# Editing a minibinder against a GYD family protein

The target is a GYD family protein from Devosia.

Target sequence: MSKYIMLLNWTDQGIKTIKDSAGRYDAAKASAKQAGITFEAVYMTFGQYDQLIVADAPSDEAIATFILRASALGNVRGTTLKAFDESQYRKITAAV

Starting binder sequence: SAEELRELDAFRQRLIDELRRRLEEAGDPDVEEKVELLGDIGAALVDSVEEGQMPADQARRIMREHRDYLLQ

The predicted pose of the binder on its target:
Amino acid sequence: MSKYIMLLNWTDQGIKTIKDSAGRYDAAKASAKQAGITFEAVYMTFGQYDQLIVADAPSDEAIATFILRASALGNVRGTTLKAFDESQYRKITAAV
Amino acid sequence: SAEELRELDAFRQRLIDELRRRLEEAGDPDVEEKVELLGDIGAALVDSVEEGQMPADQARRIMREHRDYLLQ
């Protein structure tokens, strides 16, 4: 399992039906679980991005496939970061 | 209400049955995977309605969105 951070914006379609956004999140969480992906946290954010989701996924391919499926619905677009938690961060930097 | 939730779950089941039928008619190679996906999404939305997190009409709209996507 690896950690990923998804940085999302609502598309024009997504913002026009913004009242459905929380329900779409519930649907996305269920879809992700079927692929072995767990959403650990979600935040609505001000600034450059509209939402931030922290996820655990079994592989790069699993999260990539999920992101493409979710984006194809047309309500969100974004950038995904592969992340290292504090324990990993400390271990990686200690090995330099 | 209990009746509203039963009607919503019946709606979920009808969408699943329709999706299966149309995918089978189209010869889609992933019928079972897609049907299972819509079913699981629908179940989560029914739970959210039961918990008071969204109105039933919203759950129906989102279920239809996923049905439509899966038929592309």
């Amino acid at each position: 399992m690896s950690k990923y951070i998804m940085l999302l914006n609502w598309t024009d379609q997504g913002i026009k039906t913004i009242k459905d956004s929380a329900g779409r999140y519930d649907a996305a969480k269920a879809s992700a679980k079927q692929a072995g992906i767990t959403f650990e946290a979600v935040y609505m954010t001000f600034g450059q991005y509209d939402q931030l989701i922290v996820a655990d996924a079994p592989s790069d391919e699993a999260i990539a496939t999920f992101i493409l499926r979710a984006s194809a619905l047309g309500n969100v677009r974004g950038t995904t970061l592969k992340a290292f938690d504090e324990s990993q961060y400390r271990k990686i930097t200690a090995a330099v | 209400s209990a009746e509203e939730l039963r009607e919503l779950d019946a709606f979920r089941q009808r969408l699943i049955d329709e999706l299966r039928r149309r995918l089978e008619e189209a010869g889609d190679p992933d019928v079972e995977e897609k049907v299972e996906l819509l079913g699981d999404i629908g179940a989560a939305l029914v739970d959210s309605v039961e918990e008071g997190q969204m109105p039933a009409d919203q759950a129906r709209r989102i279920m239809r969105e996923h049905r439509d996507y899966l038929l592309q």

Every structure and every effect on binding described here is computed rather than measured.

## Trial 1: I41W

I41W is expected to weaken binding. In the starting design, I41 on the binder's second helix rests against target A27 and S31. With tryptophan there, the binder cannot be placed reliably, which suggests that the double ring is too bulky to lie so close to the target helix. I41 stays.

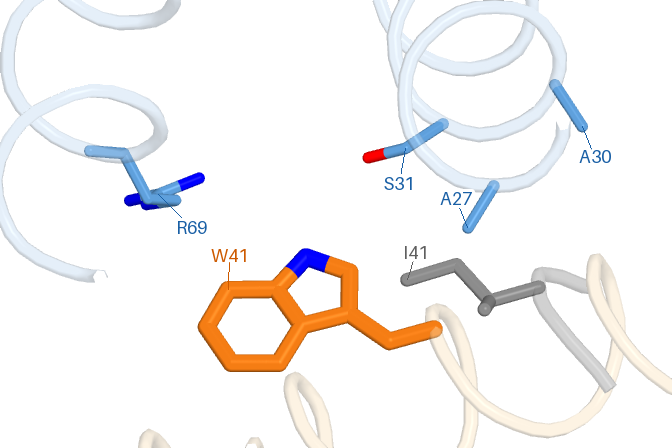
I41W near target A27, A30, S31 and R69, with the old side chain in gray, the new one in orange and target residues in blue. In every panel, a dashed line is a polar contact in that particular model; the discussion ignores those that don't recur across predictions.

## Trial 2: E65N

The prediction for E65N is reduced affinity. E65, on the binder's third helix, forms a salt bridge with target R24 while sitting near the like charge of target D20. Neutral asparagine would remove both attraction and repulsion, but the modelled complex is too uncertain to show why it fares worse. E65 is kept.

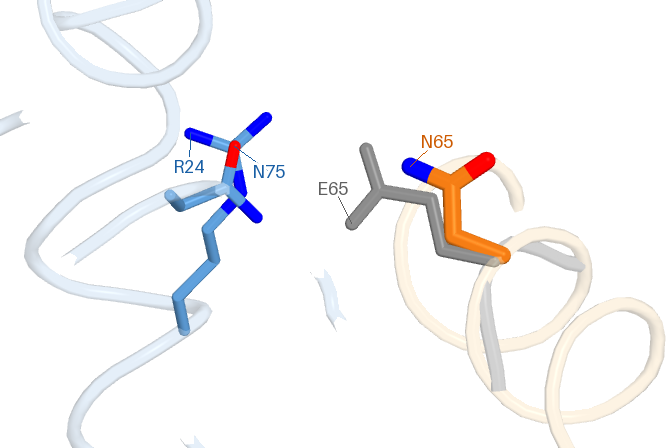
E65N laid onto the earlier design's pose, beside target R24 and N75.

## Trial 3: S48Y

Judged against the best design so far, the predicted effect of S48Y is a large reduction in binding. S48, on the binder's second helix, hydrogen-bonds to target D26, whereas the variant has no dependable binding position. Tyrosine also has a hydroxyl, but its ring probably carries that group too far out and crowds the interface. Serine remains.

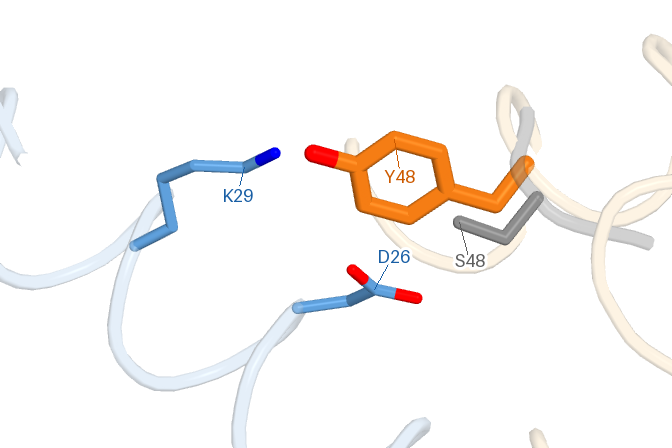
S48Y with target D26 and K29.

## Trial 4: L37R

Grafting L37R onto the best design so far leaves its modelled grip about the same. L37, on the binder's second helix, lies against target S31 and Q34. Arginine leans on target R69 instead, despite their shared positive charge, while binder D40 and L45 gain packing against target Q34 and A27, respectively. These gains and costs may cancel, and the edit is not carried forward.

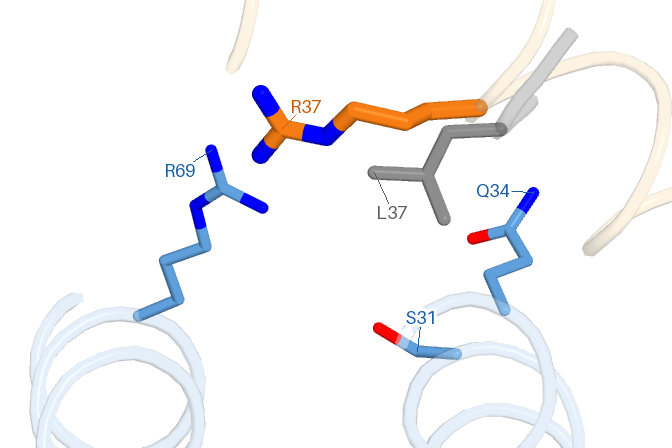
L37R among target S31, Q34 and R69.

## Trial 5: Y69Q

Y69Q greatly improves predicted affinity for the target. The tyrosine, on the binder's third helix, covers target A72 and L73. Glutamine stays against L73 and adds a hydrogen bond to the backbone of target R69. Elsewhere, binder H66 moves from target L73 to A27, which binder L45 now also meets. A slimmer side chain may let the helices settle more comfortably. This variant becomes the best design so far.

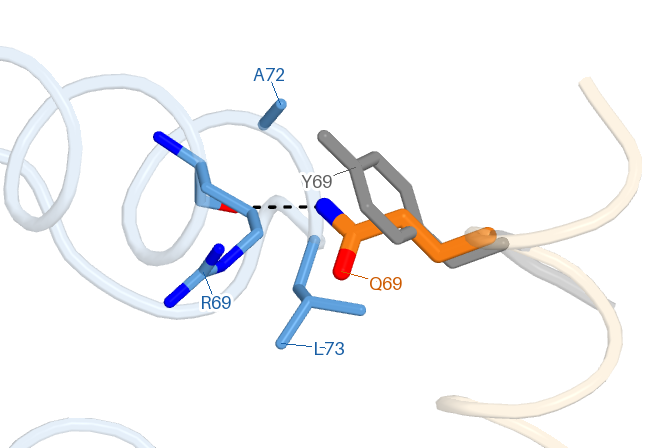
Y69Q beside target R69, A72 and L73.

## Trial 6: Q53R

Q53R is expected to improve binding. Q53, in the loop between the binder's second and third helices, has no lasting contact with the target. Arginine is longer and positively charged, and its new salt bridge with target D26 is the likely source of the gain. Binder Q69 also trades its hydrogen bond for contact with target A72. Q53R is carried forward with Y69Q.

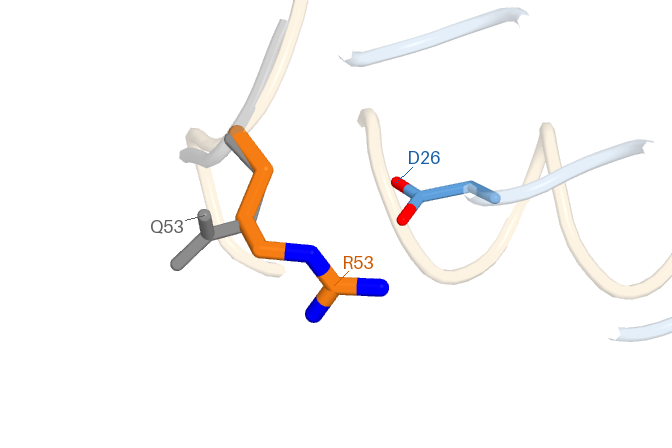
Q53R and target D26.

## Trial 7: V46I

V46I is computed to be roughly affinity-neutral. Position 46 is on the binder's second helix, but neither valine nor the slightly larger isoleucine steadily touches the target. The added carbon apparently has nothing to offer the interface, and V46 stays.

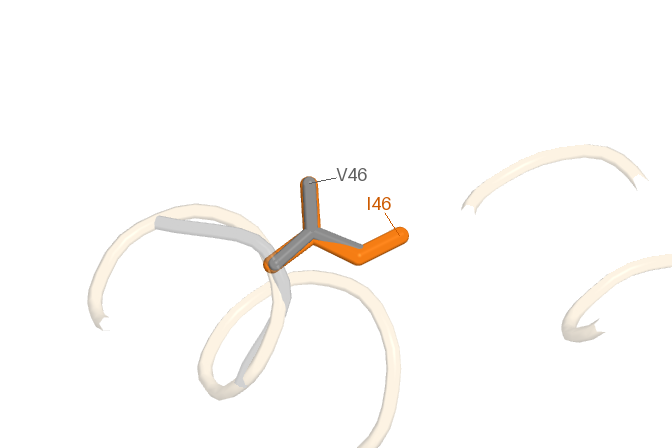
V46I, with no target residue close enough to be drawn.

## Trial 8: L37V

Compared with the best design so far, the modelled effect of L37V is a reduction in binding. Leucine spans target S31 and Q34, while the shorter valine reaches only Q34. Binder Q69 also leaves target A72 and regains its hydrogen bond to the target backbone. Lost reach at position 37 is a plausible cause, since the long arginine is tolerated there. L37 is kept.

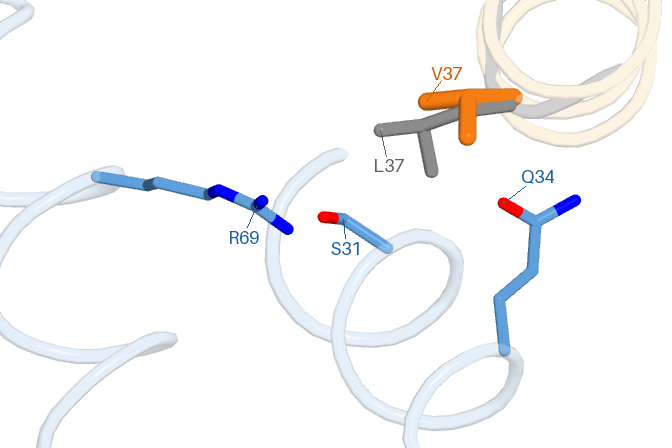
L37V with target S31, Q34 and R69.

## Trial 9: R61N

Adding R61N to the best design so far loosens its predicted grip. R61, on the binder's third helix, forms a salt bridge with target D20, whereas the short, neutral asparagine finds no steady partner. Binder E65 is no longer close to D20, and binder Q69 swaps target A72 for the backbone hydrogen bond, but neither shift seems to make up for the missing charge pair. R61 stays.

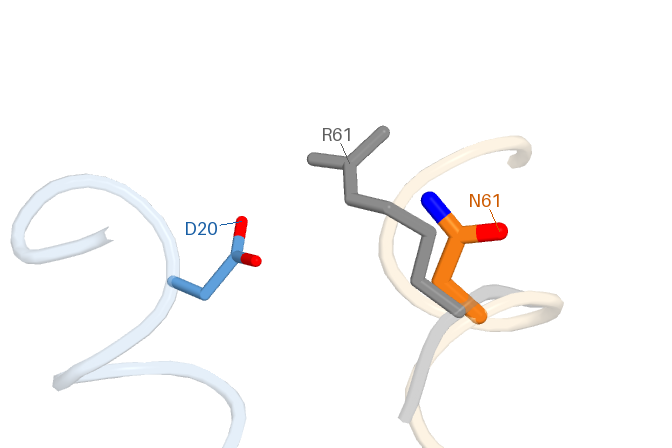
R61N and target D20.

## Trial 10: H66T

H66T sharply weakens computed affinity. In the best design so far, H66 on the third helix sits against target A27, and with threonine no trustworthy arrangement of the complex emerges. Threonine is shorter and branches near the backbone, so it may both leave a gap and suit the helix poorly. Histidine is retained.

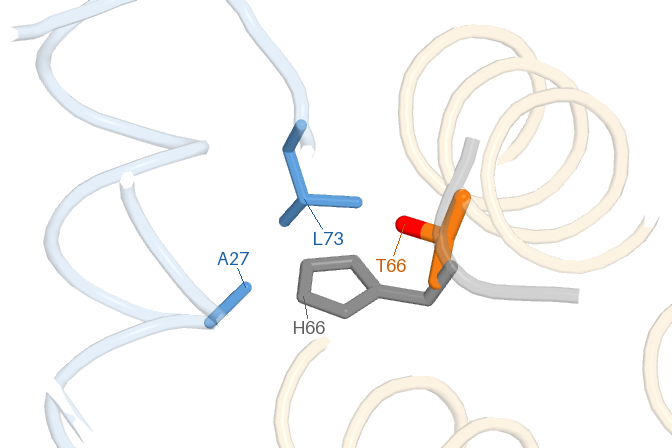
H66T near target A27 and L73.

## Trial 11: Q69D

Q69D is expected to leave binding about as it is. Binder Q69 touches target A72 and L73, and the shorter aspartate keeps only L73. That both polar residues serve suggests that the gain from Y69Q owes more to shedding the bulky ring than to anything unique to glutamine. Q69 remains.

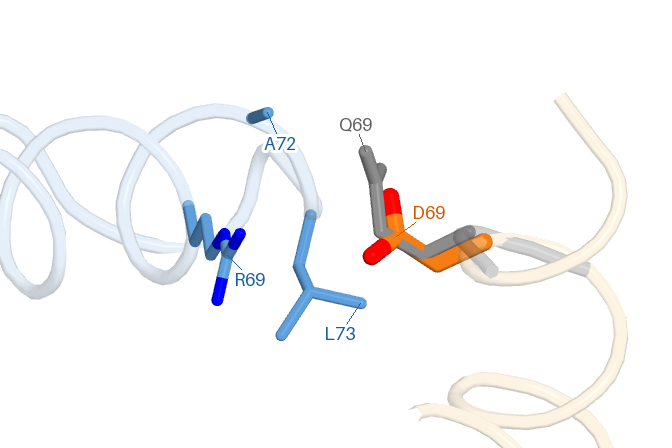
Q69D beside target R69, A72 and L73.

## Trial 12: L37A

The prediction for L37A is lower affinity. Alanine gives up leucine's packing against target S31 and Q34, and instead hydrogen-bonds to Q34 through its backbone. Binder E65 moves away from target D20, and binder Q69 exchanges target A72 for the bond to the backbone of target R69. As with valine, the side chain appears too short to cover this patch. L37 stays.

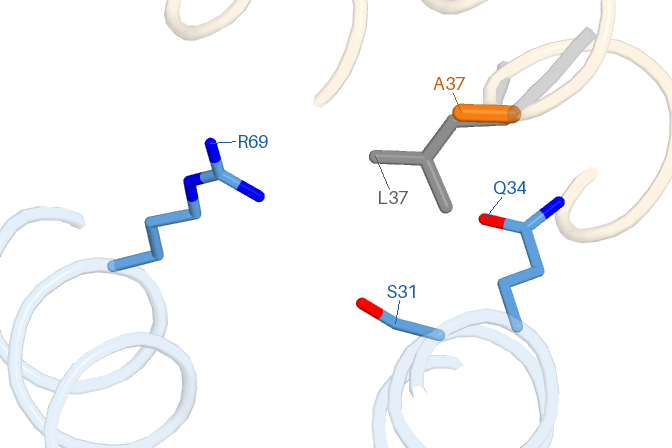
L37A among target S31, Q34 and R69.

## Trial 13: E65W

Against the best design so far, the computed effect of E65W is a large loss of binding. Tryptophan lies on target L73, giving up the salt bridge to target R24. Packing is also lost between binder L45 and target A27, binder M54 and target G23, and binder I62 and target R24. Such widespread changes suggest that the large ring pushes the binder out of its seat. The edit is dropped.

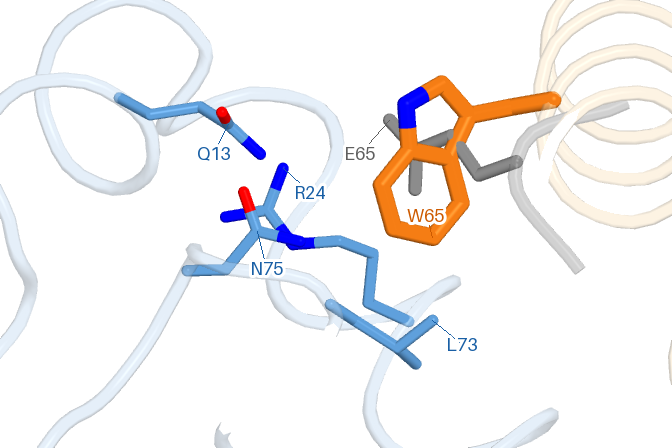
E65W with target Q13, R24, L73 and N75.

## Trial 14: Q58K

Grafting Q58K onto the best design so far loosens its modelled hold. Q58, early in the binder's third helix, hydrogen-bonds to the backbone of target K19 and rests on target D20. Lysine preserves these interactions, while binder Q69 switches from target A72 to its backbone hydrogen bond. The contacts do not explain the decline, and lysine is not adopted.

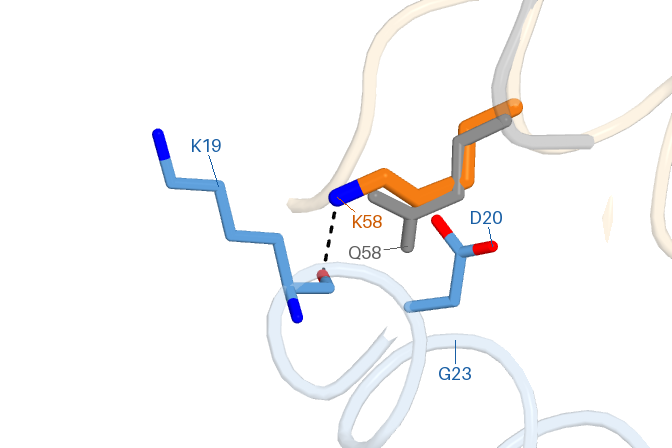
Q58K near target K19, D20 and G23.

## Trial 15: Q58E

Q58E strongly weakens predicted affinity. Glutamate hydrogen-bonds to the target backbone at G23 instead of K19, and binder Q69 makes the same switch as in the previous trial. The new side chain still lies on target D20, now setting one negative charge against another. Since glutamate and glutamine are similar in shape, repulsion probably contributes to the loss. The edit is set aside.

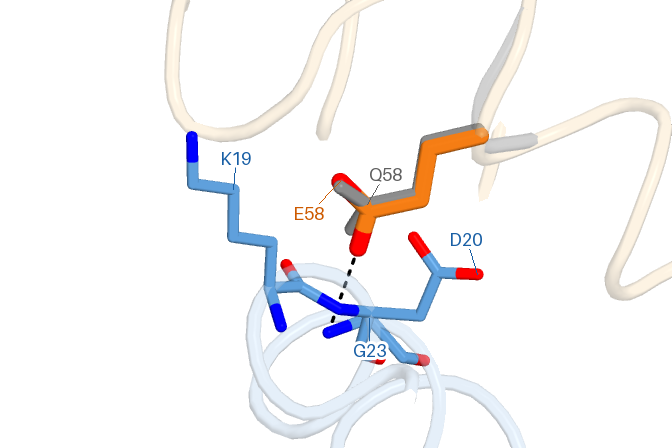
Q58E beside target K19, D20 and G23.

## Trial 16: Q58G

Q58G is expected to improve binding. Glycine loses the hydrogen bond to target K19 and only grazes target D20. Binder M54 loses contact with target D26, and binder Q69 again trades target A72 for the backbone of target R69. These contacts give no clear reason for the gain, as the Q69 switch also occurs in variants that fare worse. Perhaps a long side chain here costs more in crowding than it earns. Q58G joins Y69Q and Q53R in the best design so far.

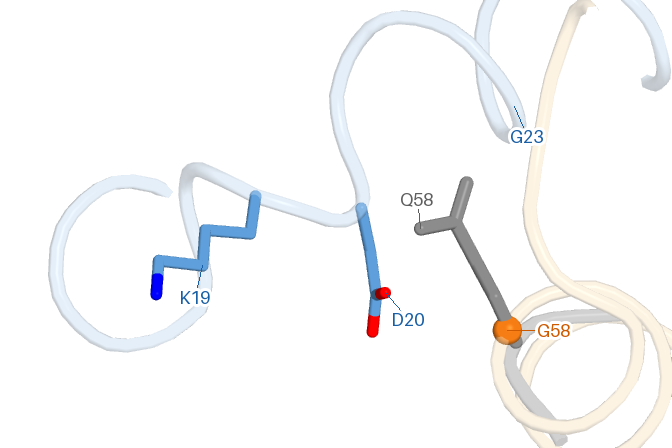
Q58G with target K19, D20 and G23.

## Trial 17: E65A

E65A is modelled as about affinity-neutral. Alanine merely brushes target L73, removing both the salt bridge to target R24 and the like charge near target D20. These effects may offset each other, although that would not account for E65N, which fares worse in the different setting of the starting design. E65 stays.

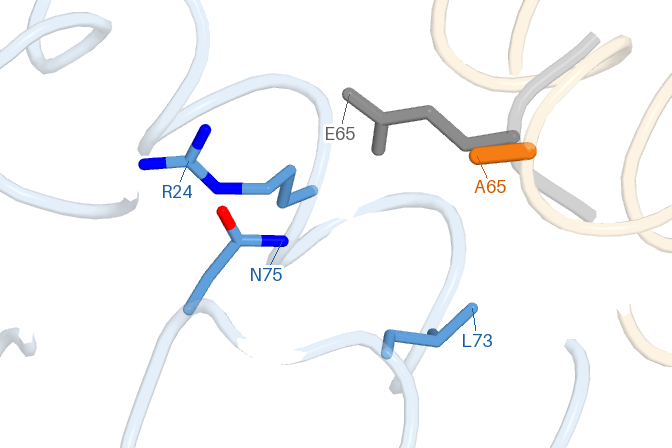
E65A near target R24, L73 and N75.

## Trial 18: E65D

Judged against the best design so far, the predicted effect of E65D on binding is roughly neutral. Aspartate keeps the negative charge on a shorter side chain, which neither pairs with target R24 nor approaches target D20, and only skims target L73. Like alanine, it suggests that the salt bridge is dispensable in this design. The edit is not carried forward.

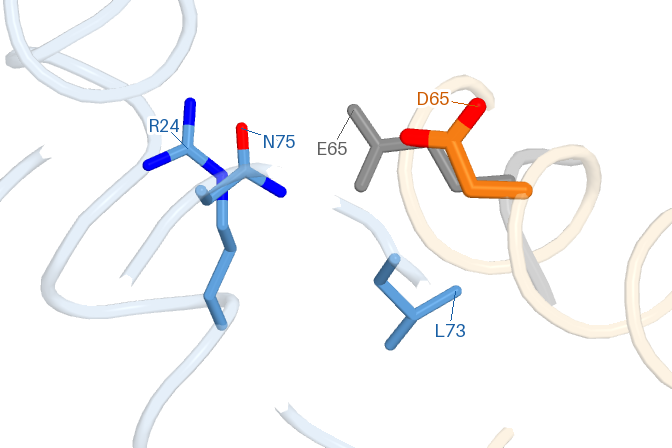
E65D with target R24, L73 and N75.

## Trial 19: E65R

Putting E65R into the best design so far loosens its predicted grip. Arginine lies against target L73 and hydrogen-bonds to the backbone of target A72 and L73. However, the salt bridge to target R24 is gone, and binder H66 loses contact with target A27. As with tryptophan, a large residue seems to make its own contacts at the expense of packing elsewhere. E65 is kept.

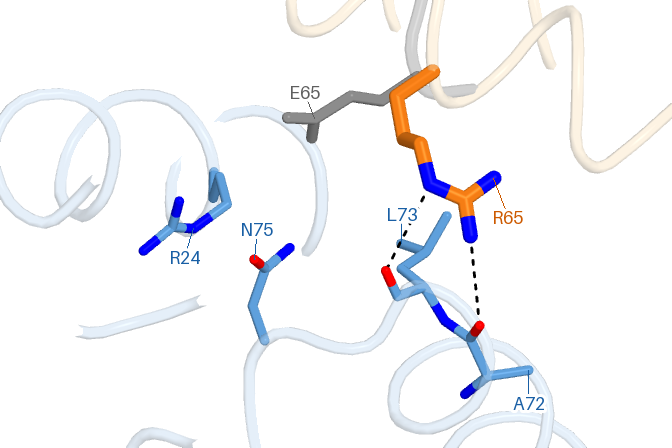
E65R among target R24, A72, L73 and N75.

## The design with Q53R, Q58G and Y69Q

The best design overall carries Q53R, Q58G and Y69Q. It is predicted to bind far better than the starting design, and its interface is modelled with confidence.

Final binder sequence: SAEELRELDAFRQRLIDELRRRLEEAGDPDVEEKVELLGDIGAALVDSVEEGRMPADGARRIMREHRDQLLQ

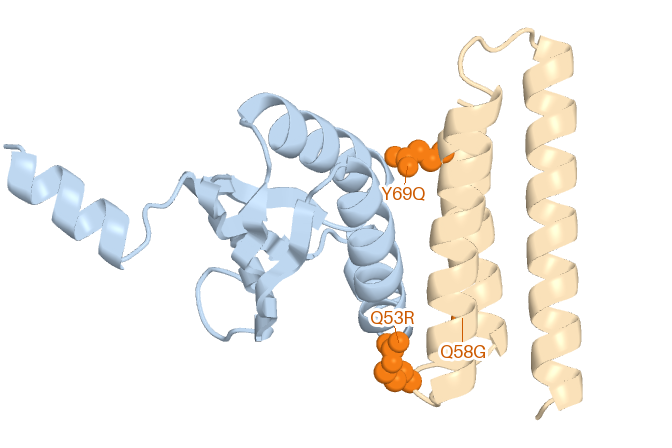
The whole final complex, with the target in pale blue, the binder in pale orange and the side chains that differ from the start as orange spheres.

## What this target wants from a binder

Along the binder's second helix, the predictions favor aliphatic side chains, with L37, I41 and L45 covering target A27, S31 and Q34. Position 37 appears to need length, since arginine is tolerated while valine and alanine fall short. Binder M54 and I62 extend the packing over target G23 and R24, though no trial varies them, and binder H66 is strongly preferred to threonine against target A27.

At the target's acidic residues, the predictions favor complementary partners: binder R53 and the small hydroxyl of S48 for target D26, and binder R61 for target D20. Elsewhere on the binder, less bulk tends to suit. Glycine does best of the residues tried at 58, and glutamine is preferred to tyrosine at 69, where aspartate does about as well. In the final design, position 65 accepts glutamate, aspartate or alanine.

The predictions argue against large rings at binder positions 41, 48 and 65, against arginine at 65, and against lysine or especially glutamate at 58. Asparagine is also disfavored at 61 and, at least in the starting design, at 65.